# Changing a nanobody against cytidine deaminase

The target is cytidine deaminase from Mycoplasmatota.

Target sequence: MVEKLKSLLKYAYCPWSHFQVAAIAIDKDGKEYPGVNVENAAFPSGLCAERSALFGSVAYGAQVGTFKEIHIISSSNEVISPCAGCRQVLTEFMPDDALIYQYNNSGDNVRVNKLIELVPHPIRTEQIKS

Starting nanobody binder, numbered sequentially along the chain: QVQLQESGGGLVQPGGSLRLSCAASGFTVDDYMMSWVRQAPGEGREWVSYIIRYTDLTYYADSVKGRFTIARDNVKNTLYLLMDSLKSDDTAVYYCARYKNYDIYIGSEGGIDVWGQGTQVTVSS

Co-folded model of the target and the binder:
């Protein structure tokens, strides 16, 4: 997994931060969907690796809410986690017990969380329907 | 009460094998990153292996790769270290360790909050 993620980092478009991130989301059937961060001159128009992987997957047949794992690596040798906004995005695509793998660049360190540990009280569809 | 109890140490000839066990009580081993750490006479503590919570991901020190295997039995709530091809340099007290908090970030020695009492492994002809 780590070598596959590292091979994606070169495709990141990050001319402002120079901080590459890659992600591989895995659906219920084991199909893999890659993503990299893509920055924009209008900074709010950029997209993180997690969102790049998940949003695009739907057009290739992935079912929202059925992802069991996401694996995330960056150019940093520190273990990083999804940002707060991306965590809410994960709750739309993944069940509460889905696993979030967070690697350092060398792959000799990893943090693994259940999604509910990162987002204990997400906004859910049930809460916004009337 | 949270406790770790190691067993399975002993005297073995070079090239021999041992299986260390670490029985856990007061918590579920699958919920925590767990590790084996050893201390040779007159040396500091050296990590040997660790296993990542919820997963079968395992990591080994270069000195033991290919010879040692860490395993977790969730039914028995027990951690194992299977040691093959033992060398005299493997002589040490072996400790089972649990990392504190649900923060499973690896690489912090300050993250260990529960230690076992240790079990002696002696490799000698």
């Amino acid at each position: 997994m780590v070598e596959k993620l590292k091979s994606l980092l070169k495709y990141a478009y990050c001319p402002w931060s120079h901080f590459q991130v890659a992600a591989i989301a895995i659906d219920k059937d084991g199909k893999e969907y890659p993503g990299v961060n893509v920055e924009n001159a209008a900074f709010p128009s950029g997209l993180c690796a997690e969102r790049s992987a998940l949003f695009g997957s739907v057009a290739y047949g992935a079912q929202v809410g059925t992802f069991k794992e996401i694996h995330i690596i960056s150019s940093s040798n520190e273990v990083i986690s999804p940002c707060a906004g991306c965590r809410q995005v994960l709750t739309e695509f993944m069940p509460d017990d889905a696993l979030i793998y967070q690697y350092n660049n060398s792959g000799d360190n990893v943090r693994v969380n259940k999604l509910i540990e990162l987002v204990p009280h997400p906004i859910r569809t049930e809460q916004i329907k009337s | 009460q949270v406790q770790l109890q190691e067993s399975g140490g002993g005297l073995v000839q070079p090239g021999g094998s041992l299986r260390l066990s670490c029985a856990a009580s007061g918590f579920t081993v699958d919920d925590y990153m767990m590790s084996w750490v050893r201390q040779a006479p007159g040396e500091g503590r050296e990590w040997v292996s660790y296993i990542i919570r919820y997963t079968d991901l395992t990591y080994y020190a270069d000195s033991v790769k290919g010879r040692f295997t860490i395993a977790r039995d969730n039914v028995k709530n027990t951690l194992y270290l299977l040691m093959d091809s033992l060398k005299s340099d493997d002589t040490a007290v072996y400790y089972c360790a649990r990392y504190k908090n649900y923060d499973i970030y690896i690489g912090s020695e300050g993250g260990i909050d529960v230690w076992g009492q240790g079990t002696q492994v002696t490799v000698s002809s």

All structures and binding effects described here are computed; none has been measured.

## Round 1

Would changing binder isoleucine 104 to arginine disrupt binding?

Prediction: Yes, binding is weakened.

In the CDR3 loop, Ile104 rests against target Arg111. With arginine there, the binder cannot be placed reliably, possibly because the two positive charges repel. The starting design remains the template, the best design so far.

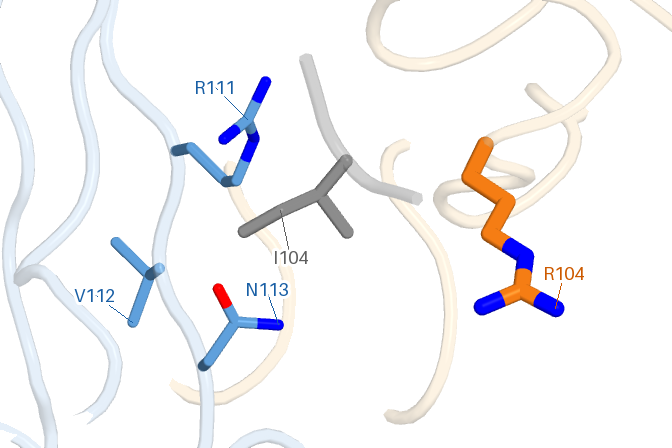
Isoleucine 104 to arginine, overlaid on the template's pose near target Arg111, with the old side chain gray, the new one orange and target residues blue. In every panel, a dashed line is a polar contact in that particular model; the text goes by what most predictions agree on, which may be fewer bonds.

## Round 2

Does changing binder tyrosine 54 to glutamate weaken the interaction?

Prediction: Yes, it weakens it greatly.

Tyr54, in CDR2, lies against target Leu99, Lys114 and Glu117 and hydrogen-bonds to Glu117. The variant has no dependable pose. Losing the aromatic ring and bringing a negative charge near Glu117 may both contribute.

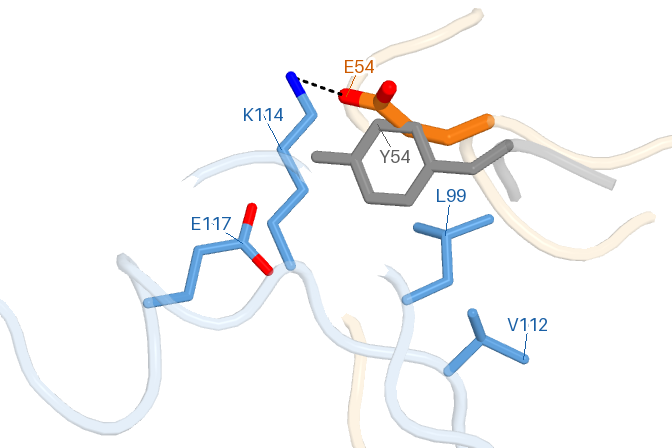
Tyrosine 54 to glutamate, with target Leu99, Lys114 and Glu117.

## Round 3

Does changing binder leucine 57 to serine raise, lower or preserve binding?

Prediction: It lowers it.

Leu57, in CDR2, leans on target Tyr101. Small, polar serine probably cannot replace that hydrophobic contact, though the variant's placement is uncertain.

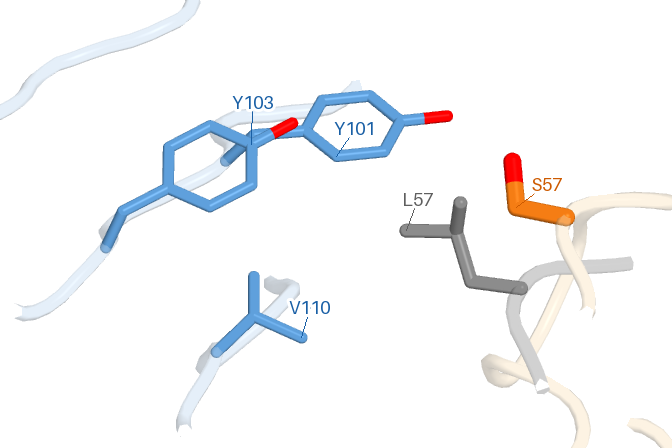
Leucine 57 to serine, with target Tyr101, Tyr103 and Val110.

## Round 4

Is changing binder tyrosine 54 to arginine affinity-enhancing, affinity-reducing or affinity-neutral?

Prediction: Strongly affinity-reducing.

Arginine could in principle pair with target Glu117, yet no convincing complex emerges. Since both charges fare badly here, the site likely favors tyrosine's fit against target Leu99, Lys114 and Glu117.

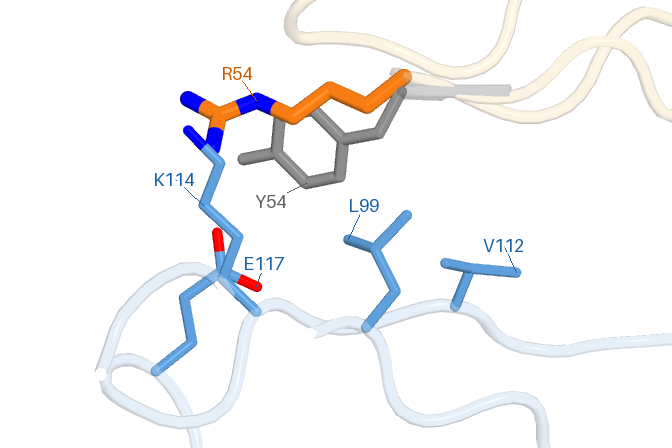
Tyrosine 54 to arginine, overlaid on the template's pose near target Leu99, Lys114 and Glu117.

## Round 5

Would changing binder isoleucine 104 to glutamate disrupt binding?

Prediction: No, binding looks undisturbed.

Isoleucine's packing against target Arg111 gives way to a glancing contact, with no salt bridge. That packing therefore seems dispensable, suggesting that arginine's charge or length is the trouble in round 1. The template keeps Ile104.

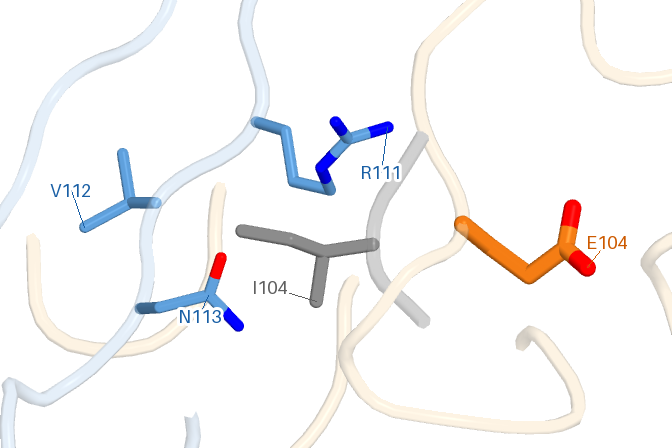
Isoleucine 104 to glutamate, with target Arg111, Val112 and Asn113.

## Round 6

Does changing binder tyrosine 102 to arginine weaken the interaction?

Prediction: No, it is essentially unaffected.

Tyr102, in CDR3, only grazes target Asn113, and arginine finds no lasting partner, so there is apparently little to lose here. Binder Tyr54 also stops packing against target Glu117, without evident cost. The change is not kept.

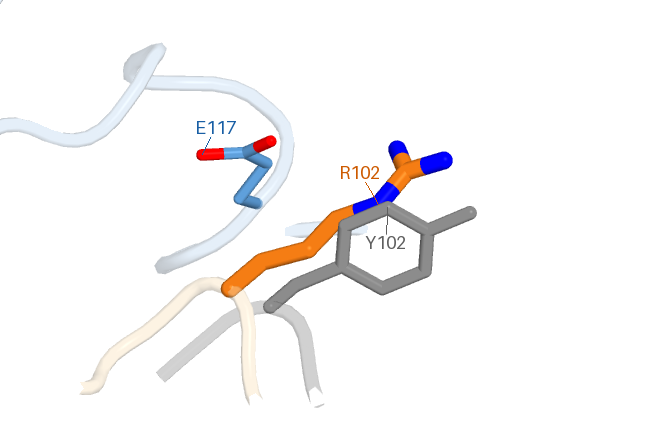
Tyrosine 102 to arginine, with target Glu117.

## Round 7

Does changing binder isoleucine 106 to valine raise, lower or preserve binding?

Prediction: It preserves it.

At this CDR3 position, either residue sits against target Asn109 and hydrogen-bonds to it through the binder's backbone. Isoleucine's extra carbon seems unimportant, and the template stays as it is.

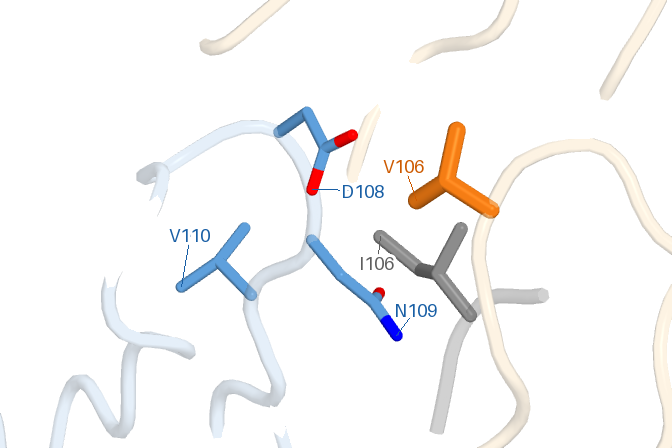
Isoleucine 106 to valine, with target Asp108, Asn109 and Val110.

## Round 8

Is changing binder arginine 53 to tyrosine affinity-enhancing, affinity-reducing or affinity-neutral?

Prediction: Sharply affinity-reducing.

Arg53, in CDR2, forms a salt bridge with Glu117 on a target helix. Uncharged tyrosine cannot supply that attraction, which may explain why the variant lacks a well-defined pose.

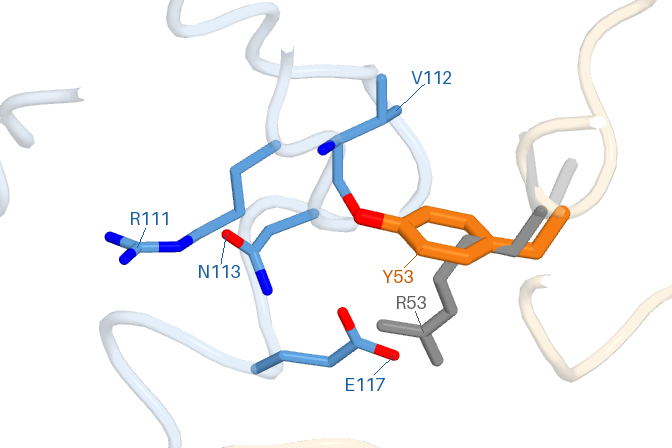
Arginine 53 to tyrosine, overlaid on the template's pose near target Val112 and Glu117.

## Round 9

Would changing binder threonine 55 to phenylalanine disrupt binding?

Prediction: Yes, severely.

Thr55, in CDR2, nestles against the target strand residues Tyr101 and Val112. Phenylalanine might suit these neighbors chemically, but the binder no longer docks convincingly. The ring is probably too large for the space.

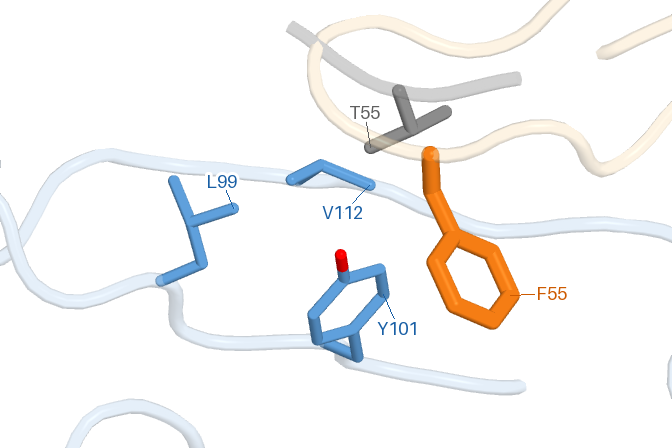
Threonine 55 to phenylalanine, with target Leu99, Tyr101 and Val112.

## Round 10

Does changing binder isoleucine 52 to leucine, leucine 57 to serine and tyrosine 105 to threonine weaken the interaction?

Prediction: Yes, together they weaken it greatly.

In the template, CDR2's Ile52 meets target Val110 and Val112, binder Leu57 meets target Tyr101, and CDR3's Tyr105 brushes target Asn109. The variant's contacts cannot be assigned reliably. Ser57 is unfavorable alone and likely contributes, but the other changes' effects cannot be separated.

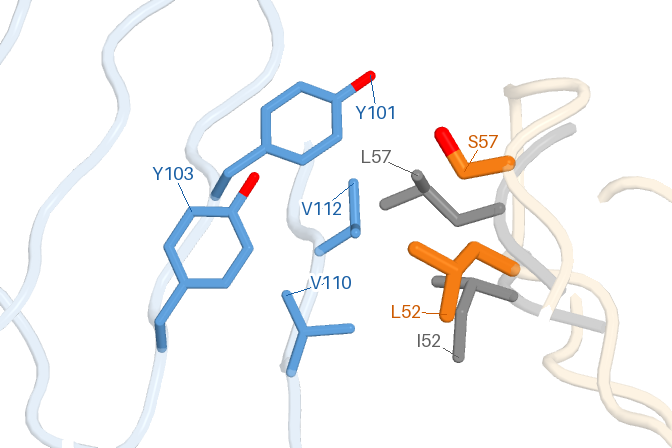
Isoleucine 52 to leucine and leucine 57 to serine, with target Tyr101, Val110 and Val112.

## Round 11

Does changing binder tyrosine 102 to aspartate, aspartate 103 to glutamate and tyrosine 105 to threonine raise, lower or preserve binding?

Prediction: It raises it, and this variant becomes the template.

Where Tyr102 only skims target Asn113, Asp102 hydrogen-bonds to it, packs and forms a salt bridge with target Arg111, and makes a backbone-to-backbone hydrogen bond with target Val112. The longer Glu103 keeps Asp103's salt bridge to Arg111, adding packing against target Val79, Val110 and Arg111 and a hydrogen bond to target Asn109. Thr105, like the tyrosine before it, makes only faint contact, now with target Asp108 as well as Asn109.

Elsewhere, the backbones of binder Ile104 and target Val110 gain a hydrogen bond. Binder Ile52 and Tyr59 lose their packing against target Val110, as does binder Thr55 against target Val112.

Acidic side chains around Arg111 may help align CDR3 with the target strand, but no single change can take the credit.

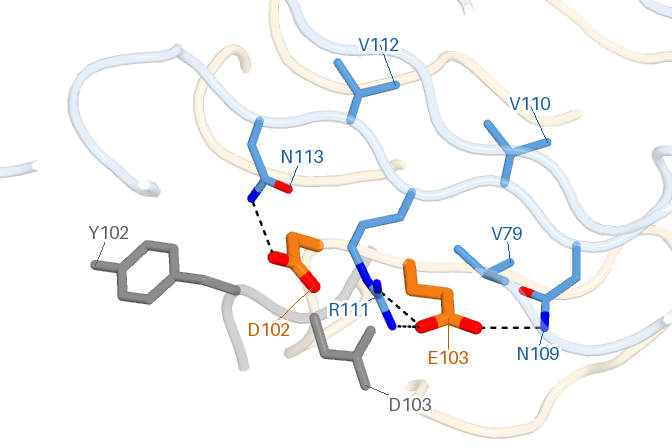
Tyrosine 102 to aspartate and aspartate 103 to glutamate, with the old binder overlaid on the new pose near target Val79, Asn109, Arg111 and Asn113.

## Round 12

Is changing binder isoleucine 112 to valine affinity-enhancing, affinity-reducing or affinity-neutral?

Prediction: Affinity-enhancing, so valine joins the template.

Neither residue at this CDR3 position makes sustained contact with the target, so the contacts do not explain the gain.

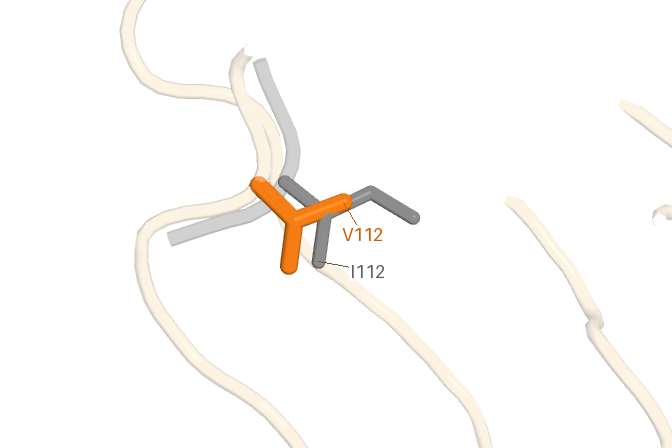
Binder isoleucine 112 to valine, with no target residue close enough to draw.

## Round 13

Would changing binder threonine 55 to arginine disrupt binding?

Prediction: Yes, binding is badly disrupted.

Thr55 sits against target Tyr101. Arginine instead hydrogen-bonds to it, presses on target Leu99 and forms a salt bridge with target Glu69, while binder Met33 and Arg53 gain packing against target Val112. These added contacts do not account for the loss. As with phenylalanine, bulk may be the problem, and threonine stays.

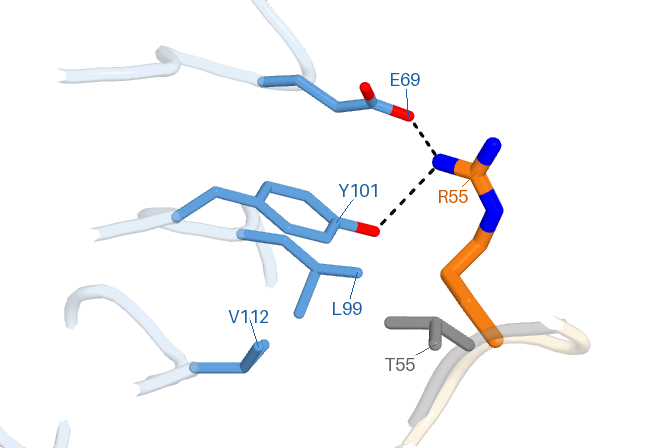
Threonine 55 to arginine, with target Glu69, Leu99, Tyr101 and Val112.

## Round 14

Does changing binder methionine 33 to histidine weaken the interaction?

Prediction: No, the interaction tightens, and histidine enters the template.

Met33, in CDR1, lightly touches target Val110 and Val112, while histidine grazes only Val110. Such marginal contacts leave the improvement unexplained.

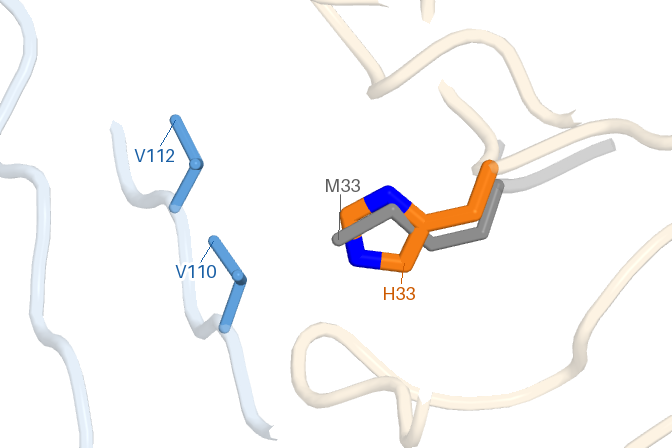
Methionine 33 to histidine, with target Val110 and Val112.

## Round 15

On the current template, does changing binder leucine 57 to serine raise, lower or preserve binding?

Prediction: It lowers it.

Leucine lies against target Tyr101, which serine scarcely reaches. This supports the inference from round 3 that hydrophobic packing matters here. Leucine stays.

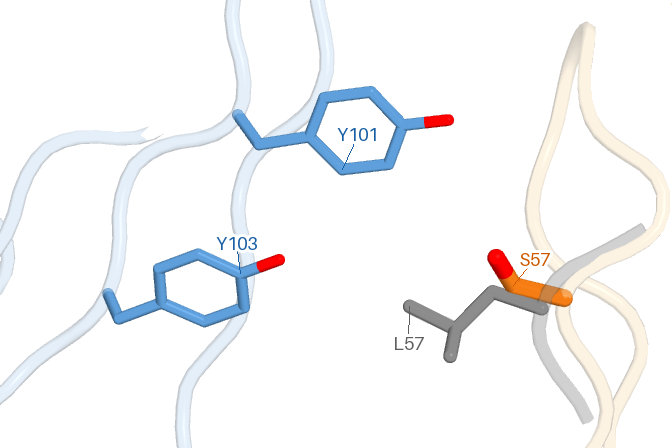
Leucine 57 to serine, with target Tyr101 and Tyr103.

## What this target wants from a binder

The best design comes from round 14 and is predicted to bind far better than the start, with a confidently modelled interface. It carries methionine 33 to histidine, tyrosine 102 to aspartate, aspartate 103 to glutamate, tyrosine 105 to threonine and isoleucine 112 to valine.

Final sequence: QVQLQESGGGLVQPGGSLRLSCAASGFTVDDYHMSWVRQAPGEGREWVSYIIRYTDLTYYADSVKGRFTIARDNVKNTLYLLMDSLKSDDTAVYYCARYKNDEITIGSEGGVDVWGQGTQVTVSS

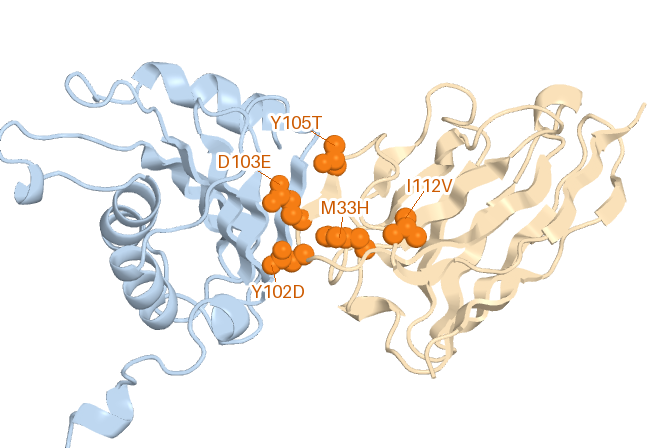
The final complex, with the target pale blue, the binder pale orange and the changed side chains as orange spheres.

In the binder's CDR2, the predictions favor keeping positive Arg53 for target Glu117, aromatic Tyr54 for target Leu99, Lys114 and Glu117, and compact Thr55 and hydrophobic Leu57 for target Tyr101. Binder Ile52 rests on target Val112 but is never tested alone.

In CDR3, they favor acidic Asp102 and Glu103 beside target Arg111, in combination with Thr105, which hydrogen-bonds to target Asn109 in the final model. The binder's backbone at 102, 104 and 106 pairs with that of target Val112, Val110 and Asp108, respectively. Binder His33 and Val112 are also favored, for unclear reasons.

On the binder, the predictions argue against trading away the charge at 53, putting charged residues at 54, adding bulk at 55, shrinking 57 to serine or placing arginine at 104.